User: The target is an N-end rule aminoacyl transferase C-terminal domain-containing protein. Where does this 66-residue minibinder sit on it?

Target: MSYSYARINLEKTNYSKIDNTDIIDYYPRMPQDLDNIYYKYCNHHAFNSVMPLFPIEYEENTIHGYYDTNHDGLYDDYHNHGDSKIMVGFSMICEFDNENAEAYQFAWDYRRPKLHLGLASLRHECAYYKEKGFKYLYIGGADEYKQKIDGFEIMSPAAWIDGRWTIDGFEPVQNK

Starting binder: MDEKLIRKLFFRALRRYIMYLKYKRGDDDIDIEEIDKLVEKILDKFIGKGFTLSDLMEEIEKELNR

A model of the two together, with the target as the first chain:
Amino acid sequence: MSYSYARINLEKTNYSKIDNTDIIDYYPRMPQDLDNIYYKYCNHHAFNSVMPLFPIEYEENTIHGYYDTNHDGLYDDYHNHGDSKIMVGFSMICEFDNENAEAYQFAWDYRRPKLHLGLASLRHECAYYKEKGFKYLYIGGADEYKQKIDGFEIMSPAAWIDGRWTIDGFEPVQNK
Amino acid sequence: MDEKLIRKLFFRALRRYIMYLKYKRGDDDIDIEEIDKLVEKILDKFIGKGFTLSDLMEEIEKELNR
């Protein structure tokens, strides 16, 4: 049995950052709007068991916020629904060193699907970290929609030795 | 191969998994220092050595039921 993990080789990307995004500083309590976005995201995907986000996850990650500035009252169930722009998506990304980052958790509210934040956020983050000099953005599982991103690489599973896995073989898989 | 990077990736994944298991059990005791020590113990046992996913899951269950 193998486990596949994916990353983006940022050198092979040439995306631009998008507008209406911000870096959100951590504070002792998670903002209610982040919880609401995460709940909407999990309900949209009908996940069977929804674990809340814990403070340690906010402490260890940079949080990218994505805003809808043309919402026309669509998000009337958010506590900040009267604001001119409303955060409707976020990405948690950890910087391991000066070259490597990991996309830890992403969520967005699907009520305006034309925002396409699943791909738009990932492309924005590629541009953001490439500009900062990073080489790789690790993105978790090799989901089909992610394969559309330039520089997408599937990492090899840990090596299988004598009926056991070892983690020493984590290298990019070469496909023709 | 960068063992330090691999260890960091698996540390975060394993911690998240253990937090999930505690949450499913209705455990309201969220002691991150305890979980981190458990994660380090498991990683020290398995990093750079052969293991199956079943072996990893058994060790996690054993430690949570201690």
């Amino acid at each position: 049995m193998s486990y596949s993990y994916a990353r983006i080789n940022l050198e092979k990307t040439n995306y631009s950052k998008i507008d209406n995004t911000d870096i959100i500083d951590y504070y002792p309590r998670m903002p209610q709007d982040l919880d609401n976005i995460y709940y909407k995201y999990c309900n949209h995907h009908a996940f069977n068991s929804v674990m809340p986000l814990f403070p340690i996850e906010y402490e260890e990650n940079t949080i990218h916020g994505y805003y809808d500035t043309n919402h026309d009252g669509l998000y009337d169930d958010y506590h900040n629904h009267g604001d001119s722009k409303i955060m409707v998506g976020f990405s948690m990304i950890c910087e391991f060193d000066n070259e490597n980052a990991e996309a830890y958790q992403f969520a967005w509210d699907y009520r305006r699907p034309k925002l396409h934040l699943g791909l738009a956020s990932l492309r924005h983050e590629c541009a953001y970290y490439k500009e900062k000099g990073f080489k790789y953005l690790y993105i978790g599982g090799a989901d089909e929609y992610k394969q559309k991103i330039d520089g997408f690489e599937i990492m090899s599973p840990a090596a299988w030795i004598d009926g056991r896995w070892t983690i020493d073989g984590f290298e990019p898989v070469q496909n023709k | 191969m960068d063992e330090k990077l691999i260890r960091k990736l698996f540390f975060r994944a394993l911690r998240r998994y253990i937090m999930y298991l505690k949450y499913k059990r209705g455990d309201d005791d969220i002691d991150i220092e305890e979980i981190d020590k458990l994660v380090e113990k498991i990683l020290d046992k398995f990093i750079g050595k052969g293991f199956t996913l079943s072996d990893l899951m058994e060790e996690i269950e054993k430690e949570l039921n201690r």

Expert: Its first helix lies across target strands and loops rich in aromatic residues, beside an acidic helix. All structures and outcomes here are computed predictions, untested by experiment.

User: The first trial swaps I47A, F51K and D55E. Binder Ile47 touches target Ile167, Phe51 meets target Trp165, and Asp55 has no steady partner. What happens?

Expert: Predicted binding is essentially unchanged, so the start remains the working design. The pose shifts, and both new loop residues meet target Trp160, perhaps offsetting the lost contacts.

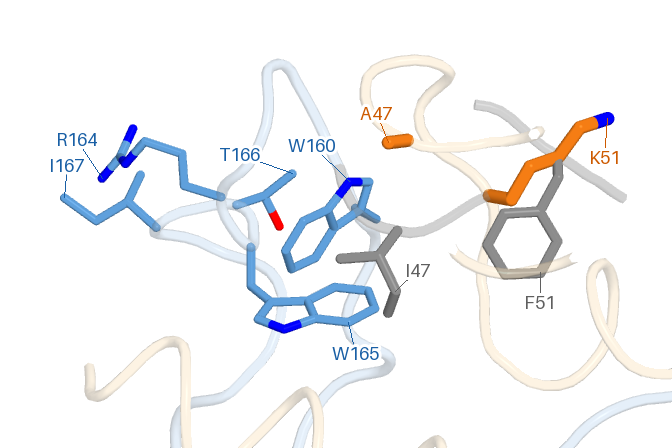
F51K and I47A near target Trp160, Trp165 and Ile167, with old side chains gray, new ones orange and target residues blue. The close-ups each come from a single predicted structure, whose polar contacts are dashed; a bond that most other predictions lack is treated as absent in the text.

User: What about R16E, M19V and I30A? Binder Arg16 touches target Met51 and Tyr104 and salt-bridges to Glu57. Met19 meets target Phe54 and Ile56, and Ile30 shares that Phe54.

Expert: Predicted affinity falls. Glu16 only grazes target Tyr104, Val19 moves to target Met51, and Ala30 keeps its partner. Reversing a charge beside an acidic helix may be the cost.

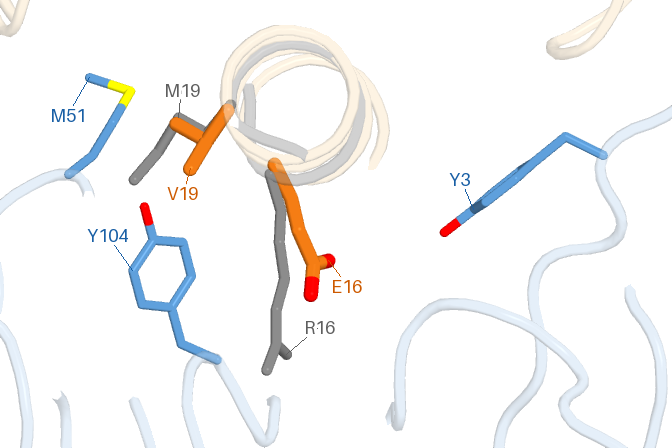
R16E and M19V near target Met51 and Tyr104.

User: And G48I with F51L? In the binder's loop, Gly48 brushes target Asp168, and Phe51 shares a backbone hydrogen bond with target Trp165.

Expert: The design performs similarly in silico. Both new residues make only glancing contacts and that bond disappears, suggesting it is dispensable.

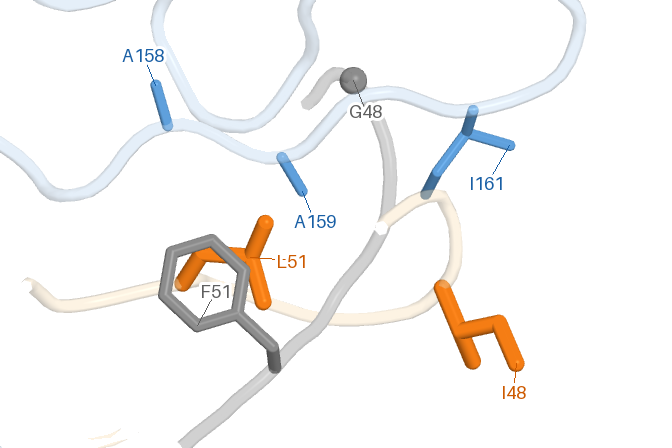
F51L and G48I near target Ala158 and Ala159.

User: How do M1N, R16V and L53G fare? Binder Met1 and Leu53 hardly reach the target, while Arg16 pairs with target Glu57.

Expert: Predicted binding is weaker. The pose shifts, and Val16 touches target Tyr104 but cannot form a salt bridge. Losing this positive charge is again a plausible cause, though it is not isolated.

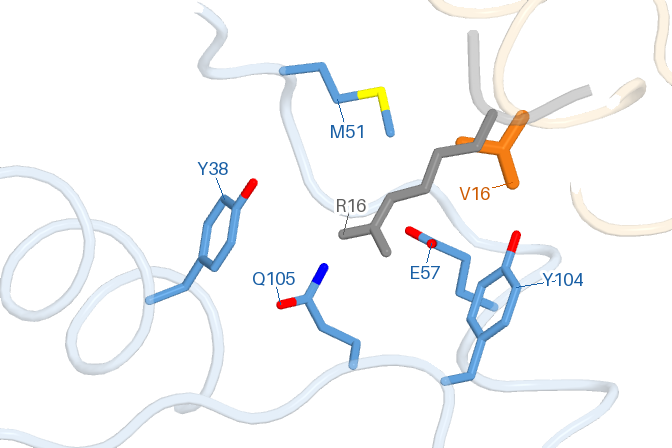
R16V near target Met51, Glu57 and Tyr104.

User: What of G50E and F51E? Binder Gly50 skims target Arg164 and Trp165, and Phe51 rests on the latter.

Expert: Predicted affinity holds about level. Glu50 settles against target Trp160 and Arg164, while Glu51 keeps little contact. This loop seems tolerant of charge.

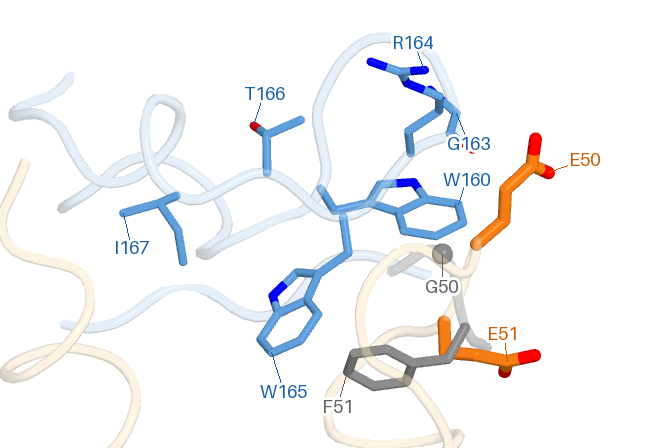
G50E and F51E near target Trp160, Arg164 and Trp165.

User: And I6K, G48D and D55E? Binder Ile6 lies against target Ile167 and Phe170, while Gly48 and Asp55 touch little or nothing.

Expert: No clear change in affinity is expected. Lys6 retains target Phe170, and Glu55 pairs with target Arg164, but Asp48 sits near target Asp168. Attraction and repulsion may cancel.

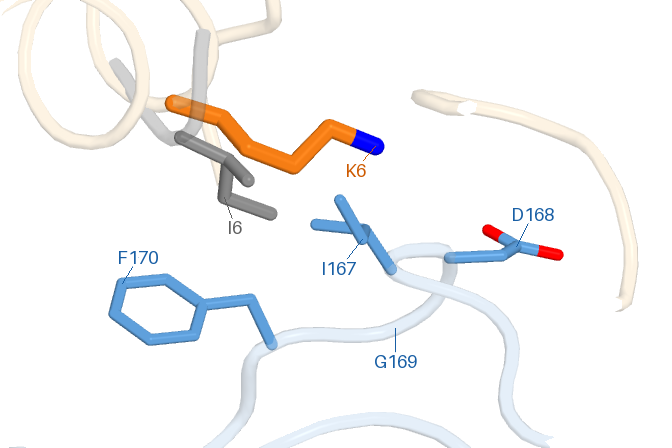
I6K near target Ile167 and Phe170.

User: What do Y23F and F51V do? Binder Tyr23 hydrogen-bonds to the backbone of target Val50 and covers Met51 and Pro52. Phe51 meets target Trp165.

Expert: They leave predicted binding about the same. Phe23 touches all three of tyrosine's partners, so the ring probably matters more than the hydroxyl. Val51 makes only faint contacts.

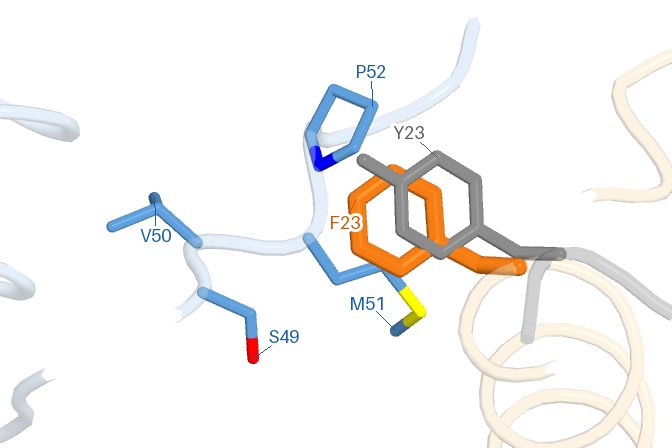
Y23F near target Val50, Met51 and Pro52.

User: And K8Y with I30M? Binder Lys8 touches target Phe96 and bonds to its backbone, and Ile30 meets target Phe54.

Expert: Predicted affinity hardly moves. Met30 keeps its partner, and Tyr8 covers target Cys94 and Phe96. Binder Leu9 and Arg12 lose that Phe96, possibly an even trade.

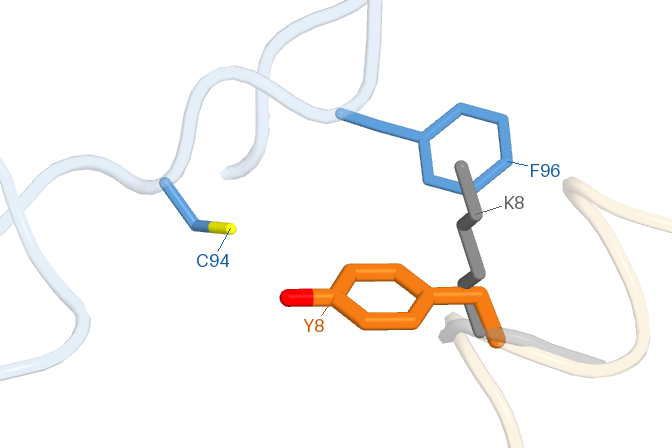
K8Y near target Cys94 and Phe96.

User: How about L5I and Y23W? Binder Leu5 sits among target Phe96, Asn100 and Tyr138, and Tyr23 on the target's Val50 to Pro52 loop.

Expert: The pair outperforms the start in silico and gives the new working design. Ile5 keeps the same neighbours, while Trp23 loses the hydrogen bond but spans target Ser49 through Pro52. The broader ring may cover this loop better, though either swap could contribute.

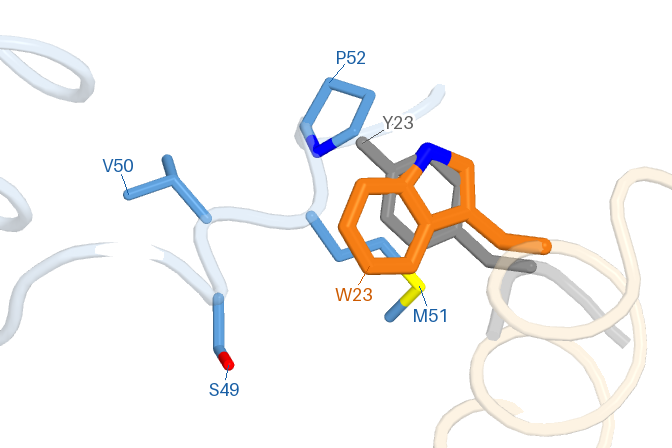
Y23W near target Ser49, Val50, Met51 and Pro52.

User: What about R12N, I18A and I30L? Binder Arg12 salt-bridges to target Glu60 and Glu102, bonds to Asn61, and touches Cys94, Phe96 and Tyr104. Binder Ile18 has no steady partner, and Ile30 meets target Phe54.

Expert: Predicted affinity rises, and all three swaps join the working design. Asn12 hydrogen-bonds to target Glu102 and touches Tyr104, while the other two positions keep their roles. The pose shifts, bringing binder Leu53 and Met57 onto target Tyr3, and binder Met19 onto target Glu57. A shorter residue at 12 may permit a fit that outweighs the lost salt bridges, but no swap is isolated.

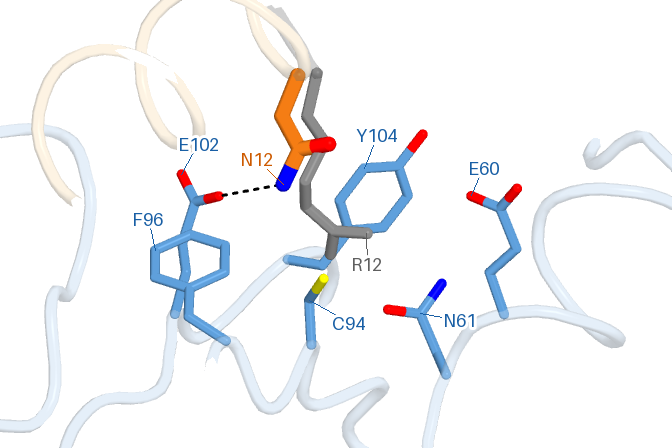
R12N near target Glu60, Glu102 and Tyr104.

User: And I6K, I47F and R66K? Binder Ile6 now touches target Trp165, while Ile47 and Arg66 lack steady partners.

Expert: Predicted binding is about unchanged. In a shifted pose, Lys6 pairs with target Asp168 and touches Phe170, but the contacts with target Tyr3 vanish, perhaps cancelling any gain.

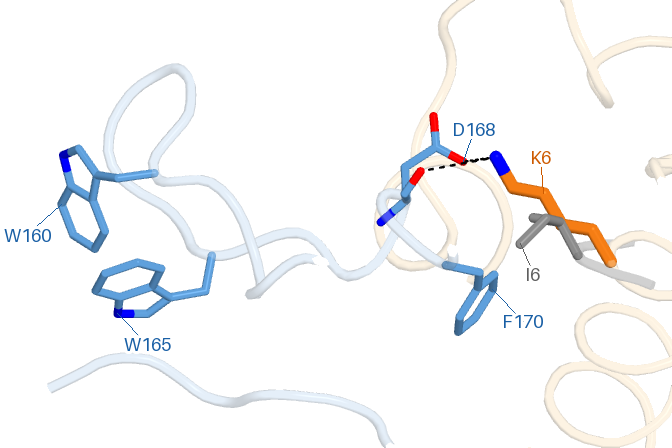
I6K near target Trp165, Asp168 and Phe170.

User: What if I6K comes with E3K, at a binder position with no steady contact?

Expert: It roughly matches the working design in silico. Lys6 trades target Trp165 for Phe170 and the Asp168 backbone, and Lys3 stays free. Position 6 appears adaptable.

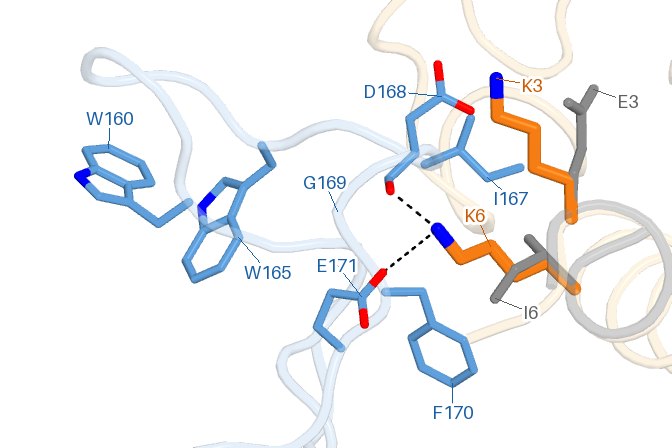
I6K and E3K near target Asp168 and Phe170.

User: How do L9F and N12H fare? Binder Leu9 nestles among target Tyr5, Phe96, Glu102 and Tyr138, and Asn12 bonds to that glutamate.

Expert: Predicted affinity falls sharply. Phe9 loses target Phe96, while His12 keeps its bond and adds target Cys94 and Phe96. Binder Met57 leaves target Tyr3. Two rings may be too bulky against these strands, though the contacts alone don't explain so large a drop.

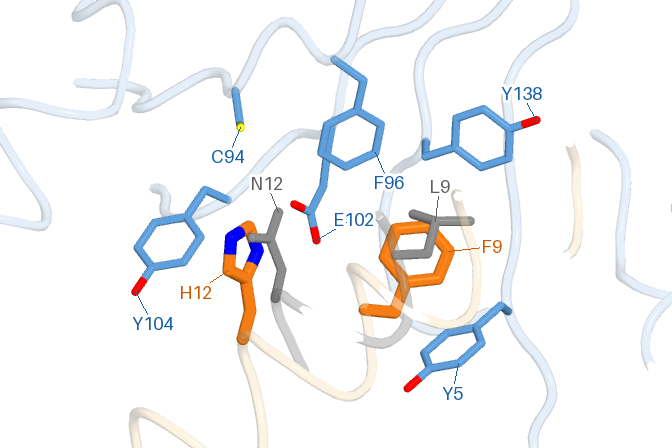
L9F and N12H near target Tyr5, Phe96 and Glu102.

User: And I5L, Y17M and M19W? Binder Ile5 sits by target Phe96, Tyr17 is free, and Met19 touches target Met51, Phe54 and Glu57.

Expert: This set is expected to reduce affinity. The swapped positions keep their partners, but the pose shifts and binder Leu53 and Met57 leave target Tyr3. Tryptophan's bulk or leucine's different branching might alter the fit.

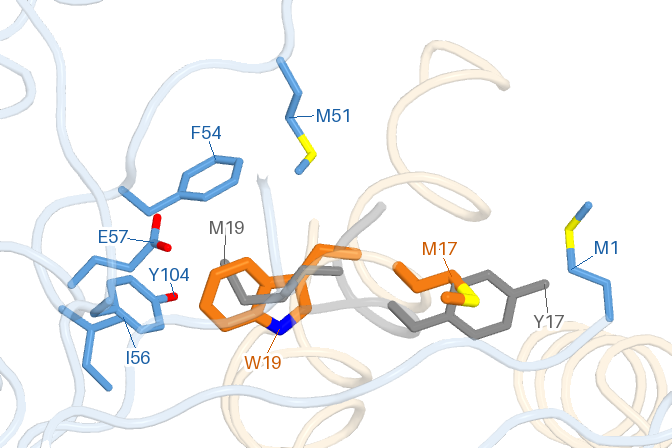
M19W and Y17M near target Met51, Phe54 and Glu57.

User: What of Y20Q and R66K? Binder Tyr20 touches target Met51, and Arg66 is free.

Expert: Predicted binding stays comparable. Gln20 still reaches target Met51, so a ring seems unnecessary here.

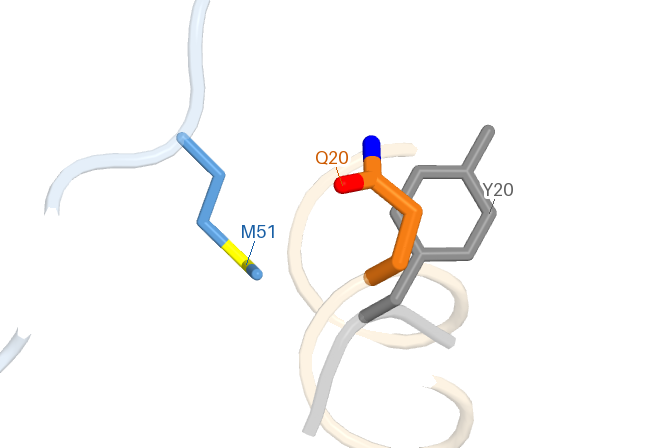
Y20Q near target Met51.

User: And I6K, R16K and M57K? Binder Ile6 meets target Trp165, Arg16 now only brushes target Met51, Glu57 and Tyr104, and Met57 touches target Tyr3.

Expert: There is little difference in predicted affinity. The pose shifts, Lys6 finds target Phe170, and Lys57 loses contact. Lys16 salt-bridges to target Glu57, consistent with either positive residue serving there.

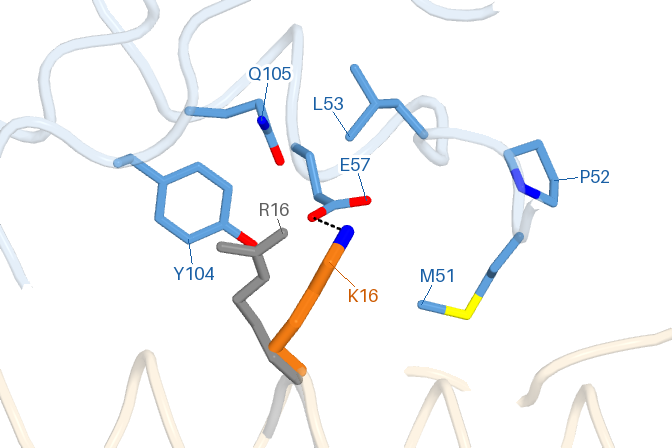
R16K near target Met51 and Glu57.

User: What about I5F, N12R and W23Y? Binder Ile5 touches target Phe96, Asn100 and Tyr138, Asn12 bonds to target Glu102, and Trp23 covers the loop around target Met51.

Expert: The variant underperforms in silico. Phe5 keeps the same partners, Arg12 regains its salt bridges, and Tyr23 recovers its hydrogen bond but covers less of the loop. Undoing two earlier swaps may be responsible, as may the added bulk at 5.

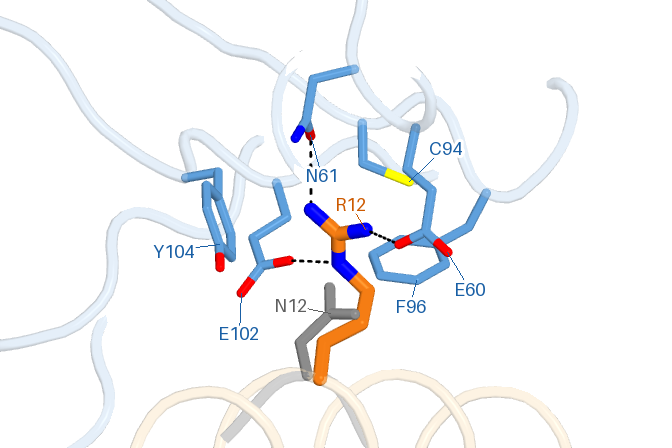
N12R near target Glu60, Asn61 and Glu102.

User: Which design is best overall?

Expert: The one carrying L5I, R12N, I18A, Y23W and I30L. Its predicted binding is far stronger than the start's, with moderate confidence in the modelled interface.

Final binder: MDEKIIRKLFFNALRRYAMYLKWKRGDDDLDIEEIDKLVEKILDKFIGKGFTLSDLMEEIEKELNR

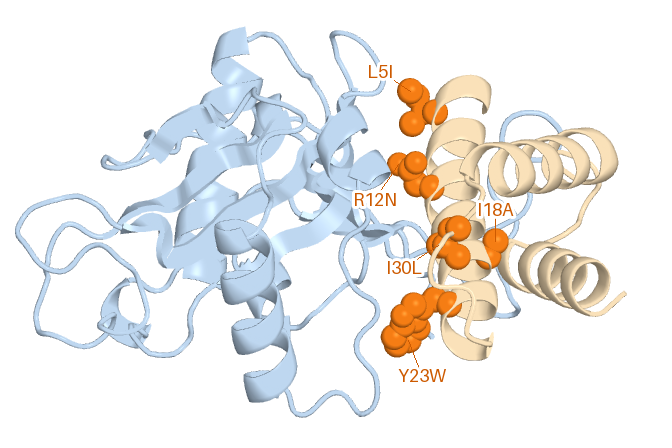
The final complex, with the target pale blue, the binder pale orange and side chains that differ from the start as orange spheres.

User: What does this target want from a binder?

Expert: The predictions favor an interface carried by the binder's first helix. Aliphatic Ile5 and Leu9 fit the aromatic patch around target Phe96 and Tyr138, and compact, polar Asn12 meets target Glu102. Positive residues at 15 and 16 face target Glu60 and Glu57, while flexible Met19 and broad Trp23 cover target Met51 and Phe54. Binder Leu53 and Met57 add hydrophobic contact with target Tyr3, and positions 6, 20 and the loop around 50 tolerate variety.

The predictions argue against losing the positive charge at 16 or crowding 5, 9, 12 and 19 with bulkier side chains, although each of these lessons is inferred from swaps made in combination.